A Minibinder Against a DUF3558 Domain-Containing Protein: A Case Study in Molecular Recognition

The target is a DUF3558 domain-containing protein from a Chloroflexota bacterium; the sequence used may be one domain of it. The binder is a minibinder of 65 residues.

Target sequence: MARLTTLLLLAFVATACGSGPAASPSGQPSPAPSTAPPGSSSGGVPGDVAAFGGALRAAGATVTELGTFDPDPLGGRGVRLCVSGQLVNVYTFDTEQDRQAEADRIDPDDPGNLGTVMVSWAGKPRFWQRDRILVLYLGEDPAVEAGISGVLGQPFARGEGRPPPGPDSNAC

Starting binder sequence: PPPPFSYVVSIILDDNTYLVELDDDDDDLSPEELRDLADTVYDYYVSLSDEDAPGFYVKAIRVPA

Predicted complex (target, then binder):
């Protein structure tokens, strides 16, 4: 059936397609002053990456922003963090509605199932969401998982994934 | 008639995407078979690579006809 496995390694055609060369958003989000309810919790997480990283640091983690990554097959924009020596992938969106639309694709009991896309995650995926971000952690450091959960609450999706390539594959 | 490629498998490595095309659509894969294909590709690639592939994953997608 699948000659694909043999072809995969010898005849790669890297086709950077899909969203195309999206111009980096210049950071012209509507700074819509939220007429939203005021009930933000102390040390809570606003909807963006810097605020998430700040909340993790306030909780005692070290956080370094490592750069961007291609968010496909999910949407938004990918920012990779190093959180206490572990990679944490953050997907940021222009609106909470866009974030929710992406979160809705993820099967809560099987995060490799995105509906029309099946993903073999390298590790046990856990997804959190808040405001305008999704957060993915594939590592096995319980302190990092607990730190993310302390800031964002319980993950809304988790599953088995695939064994990672090695014990340090999620290290940074 | 559907396009000649009904399924696309991608490898994502550190912001790079590699596409591998399946044979034509004579393989009518169920969702479970699509997952098994992605897992097989994942395991094969991992067996060939070092452990320096952070953020690595494999996806398989059914392209609508």
């Amino acid at each position: 059936m699948a000659r694909l496995t043999t072809l995969l390694l010898l005849a790669f055609v890297a086709t950077a397609c899909g969203s195309g060369p999206a111009a980096s958003p210049s950071g012209q989000p509507s700074p819509a002053p939220s007429t939203a309810p005021p009930g933000s919790s102390s040390g809570g997480v606003p909807g963006d990456v810097a605020a998430f990283g700040g909340a993790l640091r306030a909780a005692g983690a070290t956080v370094t922003e490592l750069g961007t990554f291609d968010p496909d097959p999910l949407g938004g924009r990918g920012v990779r963090l190093c959180v206490s020596g572990q990679l944490v992938n953050v997907y940021t969106f222009d609106t909470e509605q866009d974030r929710q639309a992406e979160a809705d694709r993820i099967d809560p009991d099987d995060p490799g199932n995105l509906g029309t896309v099946m993903v073999s995650w390298a590790g046990k995926p856990r997804f959190w969401q808040r405001d305008r971000i999704l957060v993915l952690y594939l590592g096995e450091d319980p302190a990092v998982e607990a730190g993310i959960s302390g800031v964002l609450g319980q993950p809304f999706a988790r599953g088995e994934g695939r064994p990672p390539p090695g014990p340090d594959s999620n290290a940074c | 008639p559907p396009p000649p490629f009904s399924y696309v498998v991608s490898i994502i490595l550190d912001d790079n995407t590699y596409l591998v095309e399946l044979d034509d659509d004579d393989d009518d894969l169920s969702p479970e078979e699509l997952r098994d294909l992605a897992d097989t590709v994942y395991d094969y690639y991992v067996s060939l690579s070092d452990e320096d592939a952070p953020g690595f994953y494999v996806k398989a997608i059914r392209v609508p006809a």

The site on the target combined strand residues, among them Leu87, Met118, Val119 and Ser120, with loops carrying Asp72, Pro73, Asp110, Val117, Trp121, Arg162 and a proline-rich stretch around Pro163 and Pro165. The binder met it with helix 1 and strand 3. On the helix, binder Asp39 and Asp43 formed salt bridges with target Arg162, binder Arg35 paired with target Asp110, and binder Tyr42 lay against target Ser120, Ala122, Arg162 and Pro163. On the strand, binder Val58 and Ala60 made backbone hydrogen bonds with target Ser120 and Met118, while binder Lys59 paired with target Asp72.

All structures here, and every increase, decrease or neutral effect, are computational estimates, not measurements. Each variant was compared with the baseline, the best design so far.

1. The first variant carried asparagine in place of Glu21 and isoleucine in place of Leu22, both in binder strand 2. Predicted affinity was essentially unchanged, and the starting design remained the baseline. Neither original side chain had a steady target contact. Asn21 came only marginally near target Leu10, and Ile22 near target Thr6. With so little contact before or after, a neutral result is unsurprising.

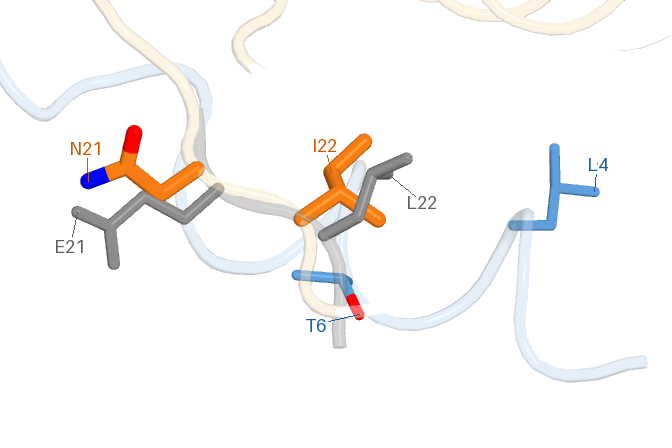
Close-up of asparagine in place of Glu21 and isoleucine in place of Leu22, with target Leu4 and Thr6; the old side chains are gray, the new ones orange and the target's residues blue. Dashes in these pictures mark polar contacts in a single prediction; only those that persist from model to model count as bonds in the text.

2. Next came isoleucine in place of Leu29, in a binder loop, and glutamine in place of Tyr42, on helix 1. Predicted binding was weaker, so the baseline stood. Leu29 had no steady target contact, whereas Tyr42 packed against target Ser120, Ala122, Arg162 and Pro163 and its side chain hydrogen-bonded to the backbone of Pro163. The model could not place either new residue reliably. Glutamine is polar but lacks an aromatic ring, which may have cost packing here.

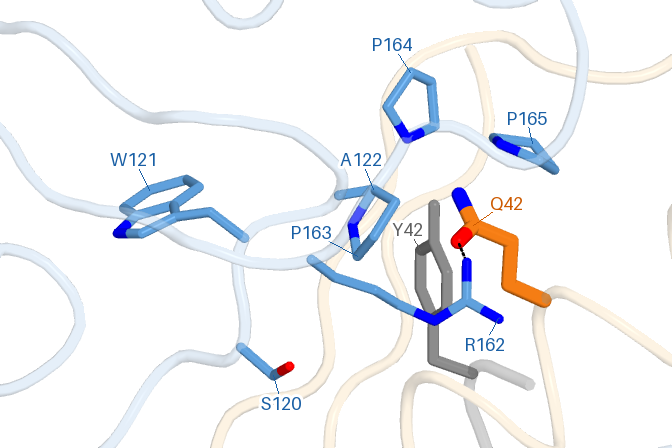
Close-up of glutamine in place of Tyr42, with target Ser120, Trp121, Ala122, Arg162, Pro163, Pro164 and Pro165.

3. This variant had lysine in place of Pro54, in the loop before binder strand 3, and arginine in place of Ile61, near the end of that strand. Computed binding went up by a large margin, and both mutations entered the baseline. Pro54 had packed on target Leu87; the Lys54 side chain instead hydrogen-bonded to the backbone of target Asp168 and Ala171 and lay against Ser169. Arg61 kept Ile61's contact with target Val117 and added a salt bridge with target Asp72. Binder Asp15 also gained a salt bridge with target Arg80, although binder Tyr57 lost its packing on Pro73 and Val119. The new charge pairing probably helped, but the two mutations were not separated.

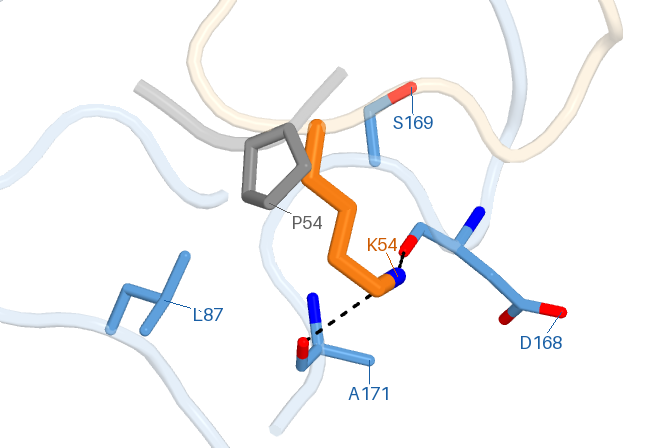
Close-up of lysine in place of Pro54, with target Leu87, Asp168, Ser169 and Ala171.

4. Leucine in place of Ala53, in the same binder loop, was combined with alanine in place of Lys59, on strand 3. The pair was predicted to improve binding and was carried forward. Leu53 still packed on target Pro165 but lost a backbone hydrogen bond to Ser169. Ala59 still touched target Pro73 but gave up Lys59's salt bridge and hydrogen bond with Asp72. The binder shifted, bringing binder Arg35 onto target Met118 and Tyr44 onto Leu8. Since Arg61 already supplied a positive charge for Asp72, Lys59 may have been partly redundant; the share due to Leu53 is unknown.

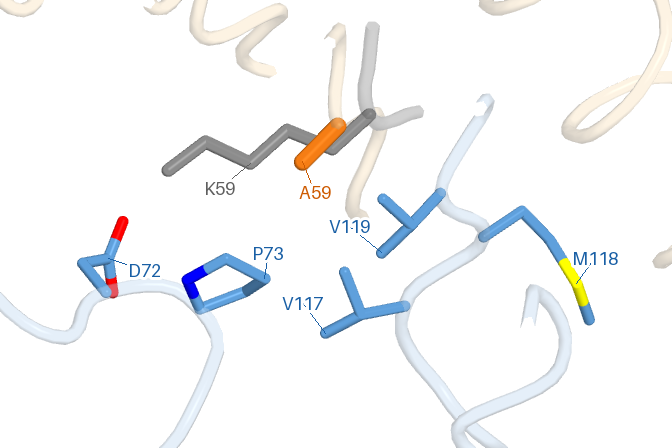
Close-up of alanine in place of Lys59, with target Asp72, Pro73, Val117, Met118 and Val119.

5. Leucine in place of Tyr44, on binder helix 1, accompanied alanine in place of Val58, on strand 3. Predicted affinity decreased, and the baseline was kept. Leu44 lost Tyr44's packing on target Leu8. Ala58 retained the backbone pairing with target Ser120, but in a shifted pose the backbone link between binder Gly55 and target Ser169 disappeared. Binder Asp15 and Thr17 meanwhile gained contacts with target Phe69 and Asp70. These mixed changes do not show which mutation was responsible.

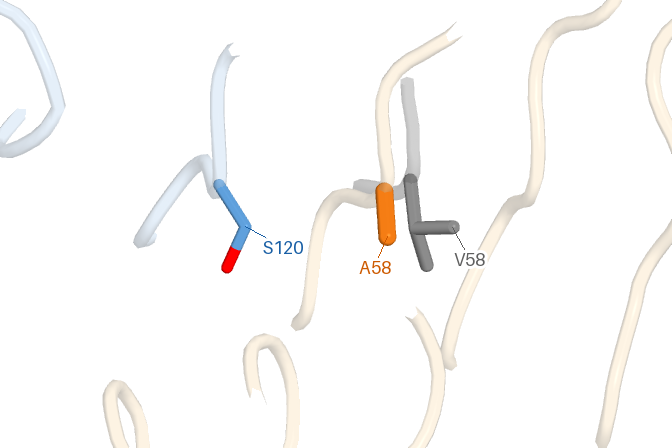
Close-up of alanine in place of Val58, with target Ser120.

6. Here leucine stood in place of Tyr18, on binder strand 2, and valine in place of Ala60, on strand 3. The computed result was weaker binding, leaving the baseline as it was. Tyr18 had packed on target Gly18, while Leu18 made only faint contact with target Ala11. Val60 preserved the backbone pairing with target Met118, yet the pose moved and binder Arg35 lost its packing on that same methionine. Valine's extra bulk may have been poorly accommodated, though the Tyr18 mutation confounds the comparison.

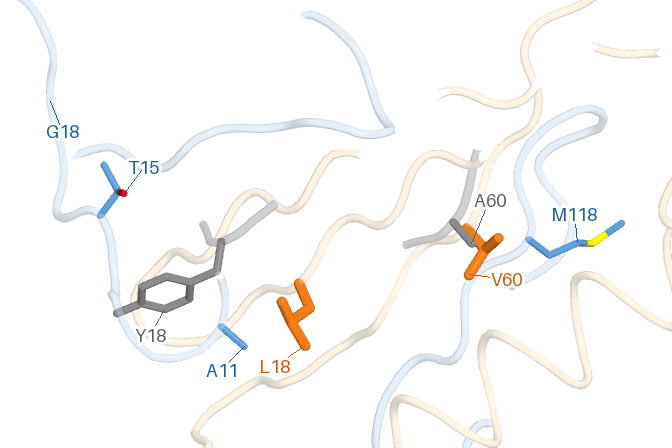
Close-up of leucine in place of Tyr18 and valine in place of Ala60, with target Ala11, Thr15, Gly18 and Met118.

7. The next variant paired methionine in place of Asp24, in a binder loop, with glycine in place of Ala60. It was predicted to impair binding and was not adopted. Asp24 had come only slightly into contact with target Arg3, and Met24 had no steady contact at all. Gly60 kept the backbone pairing with target Met118, and binder Tyr57 even gained packing on Val119. The listed contacts therefore do not explain the loss.

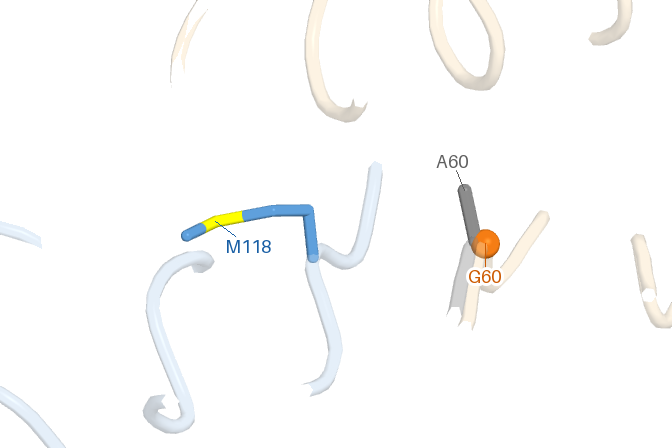
Close-up of glycine in place of Ala60, with target Met118.

8. Two alanines were introduced on binder strand 2, in place of Tyr18 and Val20. Predicted binding was weaker, and the baseline did not change. Tyr18 lost its packing on target Gly18, and Val20 its packing on target Leu7 and Ala11. Binder Asp14 replaced Asp15 as the salt-bridge partner of target Arg80, so that charge pairing survived. The smaller alanines probably gave up useful hydrophobic contact, but their separate effects are unresolved.

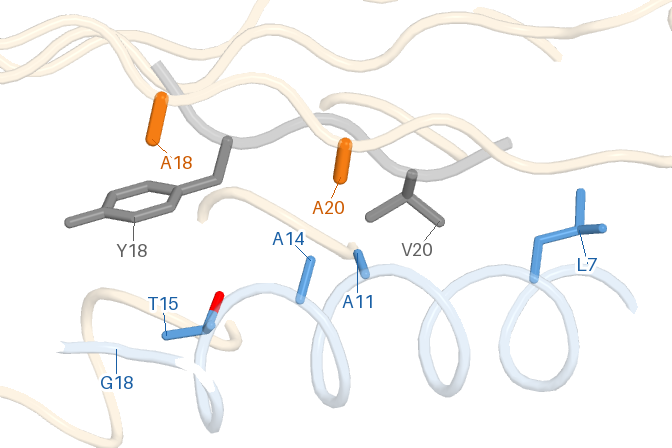
Close-up of alanine in place of both Tyr18 and Val20, with target Leu7, Ala11, Ala14, Thr15 and Gly18.

9. Leucine in place of Asp39, on binder helix 1, was tested with lysine in place of Ala59, on strand 3. Predicted affinity decreased sharply, so the baseline was retained. Asp39 had hydrogen-bonded to target Ser120 and formed a salt bridge with Arg162; Ala59 had packed on Pro73. Neither replacement could be positioned with confidence. Uncharged leucine cannot replace the acid's attraction to Arg162, a likely contributor, although the lysine was present too.

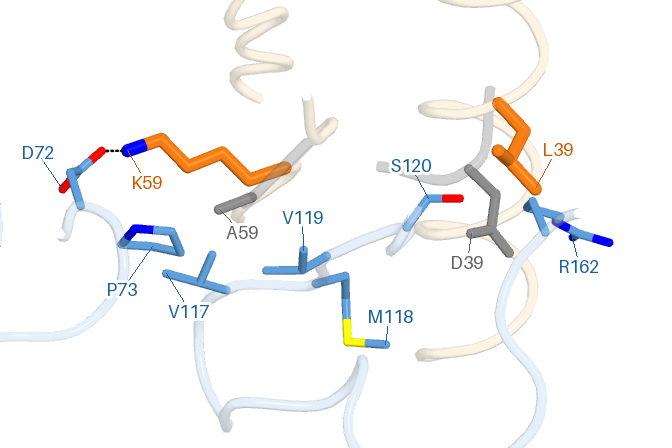
Close-up of leucine in place of Asp39 and lysine in place of Ala59, with target Asp72, Pro73, Val117, Met118, Val119, Ser120 and Arg162.

10. Threonine in place of Asp43, on binder helix 1, was joined by tryptophan in place of Ala60, on strand 3. Computed binding went down severely, and the baseline stood. The baseline had a salt bridge from Asp43 to target Arg162 and a backbone pairing from Ala60 to target Met118. The variant gave no dependable placement for either residue. Loss of the acidic charge and the great increase in size at position 60 are both plausible causes.

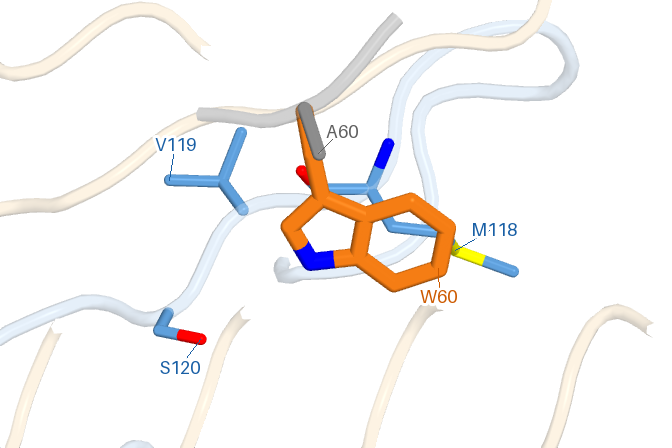
Close-up of tryptophan in place of Ala60, with target Met118, Val119 and Ser120.

11. Valine in place of Tyr44, on binder helix 1, was combined with tyrosine in place of Arg61, on strand 3. Predicted binding was weaker than the baseline's, which remained in use. Val44 still packed on target Leu8, and Tyr61 on target Val117, but the salt bridge from Arg61 to target Asp72 was gone. Binder Asp52 also lost its contacts with Gly166 and Asp168. Tyrosine's lack of positive charge offers a reasonable explanation, without excluding a contribution from Val44.

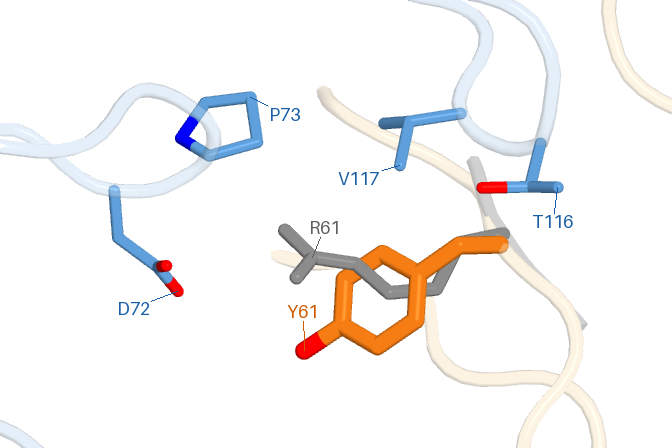
Close-up of tyrosine in place of Arg61, with target Asp72, Pro73, Thr116 and Val117.

12. Phenylalanine replaced both Leu22, on binder strand 2, and Ala60, on strand 3. This was predicted to impair binding, and the baseline was unchanged. Phe22 kept the packing on target Leu7, and Phe60 the backbone pairing with target Met118. Binder Arg35, however, no longer packed on Met118. The large ring at position 60 may have disturbed this neighborhood, though the contacts do not isolate its effect.

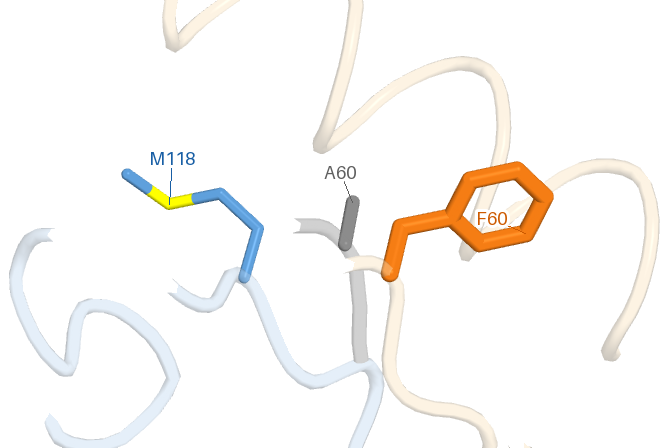
Close-up of phenylalanine in place of Ala60, with target Met118.

13. In this variant tyrosine took the place of Lys54, in the binder loop, and phenylalanine that of Arg61, on strand 3. Predicted affinity decreased, and neither mutation was kept. Tyr54 packed on target Leu87 but lost Lys54's side-chain hydrogen bond to the backbone of Asp168. Phe61 still packed on target Val117, without the salt bridge to Asp72. The aromatic residues supplied hydrophobic surface but no positive charge, which probably mattered at one or both positions.

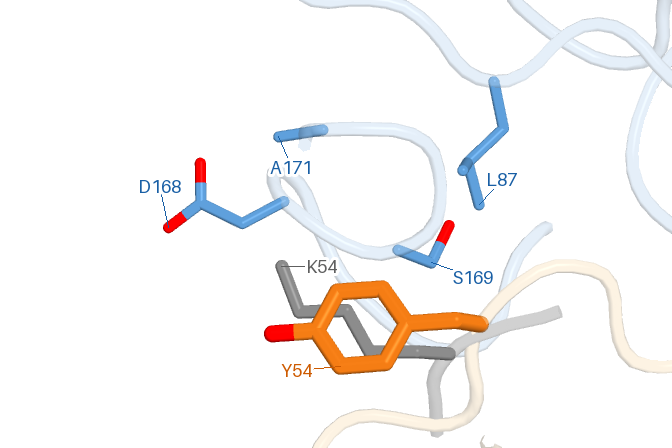
Close-up of tyrosine in place of Lys54, with target Leu87, Asp168, Ser169 and Ala171.

14. Phenylalanine in place of Pro31, at the start of binder helix 1, came with methionine in place of Tyr42, farther along it. Predicted binding was much weaker, and the baseline held. Phe31 gained packing on target Gly115 and Met118, where Pro31 had made only slight contact. Met42 still lay against target Ser120, Ala122 and Arg162 but lost Tyr42's hydrogen bond to the backbone of Pro163. Binder Asp39 also lost its salt bridge with Arg162. Methionine has neither tyrosine's ring nor its hydroxyl, which may partly account for the drop.

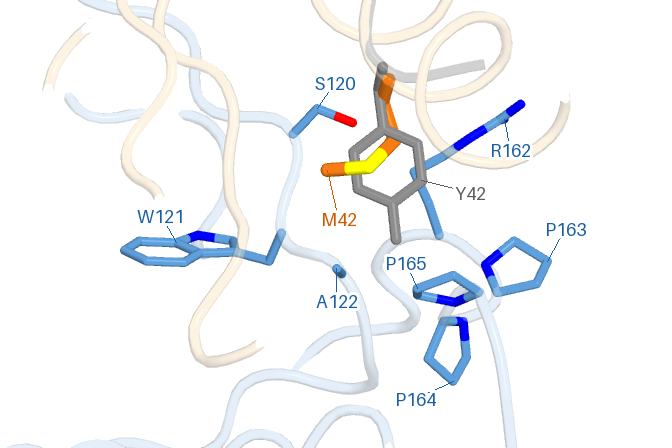
Close-up of methionine in place of Tyr42, with target Ser120, Trp121, Ala122, Arg162, Pro163, Pro164 and Pro165.

15. Asparagine in place of Arg35, on binder helix 1, was tried with arginine in place of Val58, on strand 3. The prediction was a large loss of binding, so the baseline was left intact. Arg35 had paired with target Asp110 and packed on Met118; Val58 had shared backbone hydrogen bonding with target Ser120. Neither new residue settled into a trustworthy position. Asparagine lacks the charge to pair with Asp110, while arginine is larger than valine and charged; either change could have contributed.

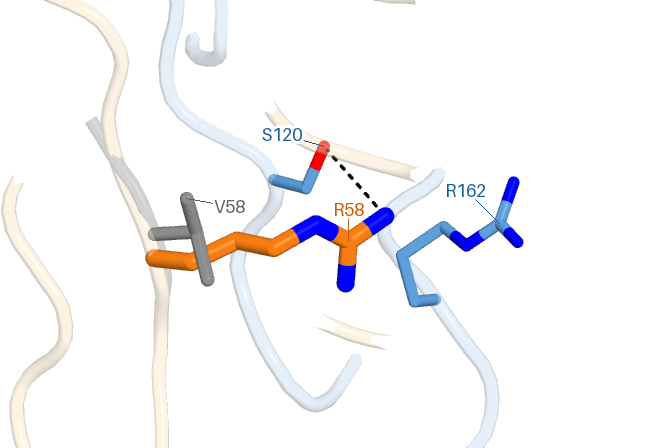
Close-up of arginine in place of Val58, with target Ser120 and Arg162.

16. Alanine in place of Tyr18, on binder strand 2, was joined by leucine in place of Tyr57, on strand 3. Computed binding was about level with the baseline, which was retained. Ala18 lost the contact with target Gly18. Leu57 gave up Tyr57's hydrogen bond to the backbone of target Asp72, but packed on Val119 as well as Trp121. Leucine's hydrophobic contact may have offset the lost polar one, even as the salt bridge between binder Asp15 and target Arg80 disappeared.

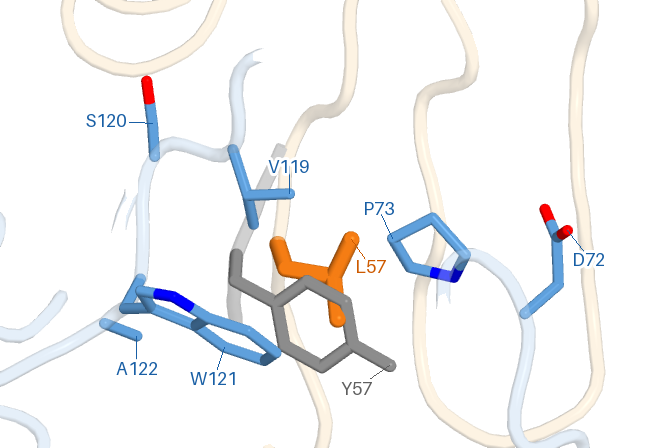
Close-up of leucine in place of Tyr57, with target Asp72, Pro73, Val119, Ser120, Trp121 and Ala122.

17. Glycine in place of Asp15, in the loop before binder strand 2, was paired with valine in place of Tyr45, on helix 1. Predicted binding was stronger, and both mutations joined the baseline. Asp15's salt bridge with target Arg80 passed to binder Asp14, while Gly15 formed a backbone pairing with target Asp70 and binder Thr17 hydrogen-bonded to the same residue. Tyr45 had made only marginal contacts with the target, and Val45 made no steady ones. Keeping an acid near Arg80 while adding contacts to Asp70 may explain the gain, though Val45's part is unknown.

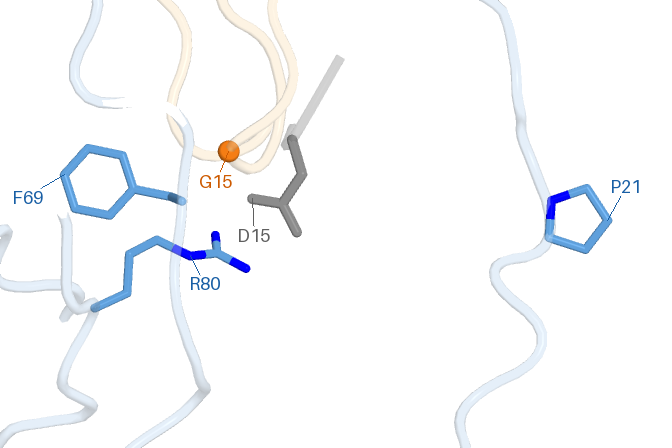
Close-up of glycine in place of Asp15, with target Pro21, Phe69 and Arg80.

The last variant was the overall best, with predicted binding far stronger than that of the starting design. It combined Gly15, Val45, Leu53, Lys54, Ala59 and Arg61.

Final binder sequence: PPPPFSYVVSIILDGNTYLVELDDDDDDLSPEELRDLADTVYDYVVSLSDEDLKGFYVAARRVPA

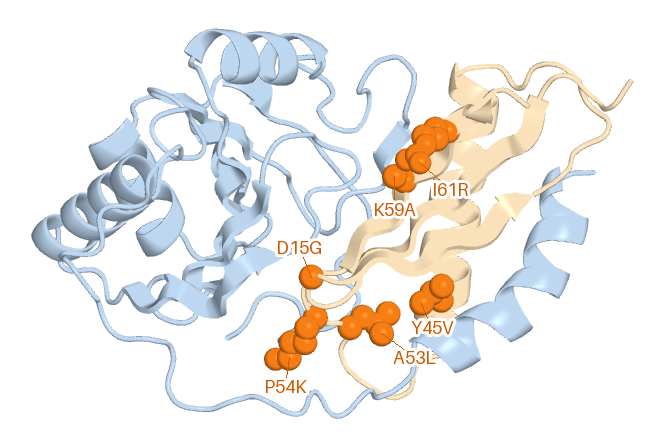
The whole final complex, with the target pale blue, the binder pale orange, and the side chains that differ from the start shown as orange spheres.

For this target, the predictions favor a binder with charges matched to the site. Acids at binder positions 39 and 43 face target Arg162, and the variants that removed either one were much weaker. Arginine at 35 suits target Asp110, and arginine at 61 suits Asp72. Tyrosine and phenylalanine at 61 both accompanied weaker predictions, even though they kept the contact with Val117. An acid at 14 or 15 can serve target Arg80. Lysine at 54 reaches the Asp168 backbone, but its value was never separated from changes at 61.

Tyrosine at 42 combines packing with a polar contact near Pro163; glutamine and methionine both did worse there. On strand 3, valine at 58 and small alanine at 60 were favored over every replacement tried, even where backbone pairing survived. Position 57 looks more tolerant, since leucine there came with a neutral result. Alanine at 59 belonged to a favorable pair, but its own effect remains unresolved.

What to avoid, on these predictions, is losing the acids opposite Arg162, giving up the positive charge near Asp72, or placing bulk at position 60. Because the mutations came in pairs, these are well-supported preferences rather than isolated effects, and whether the design binds at all remains unknown.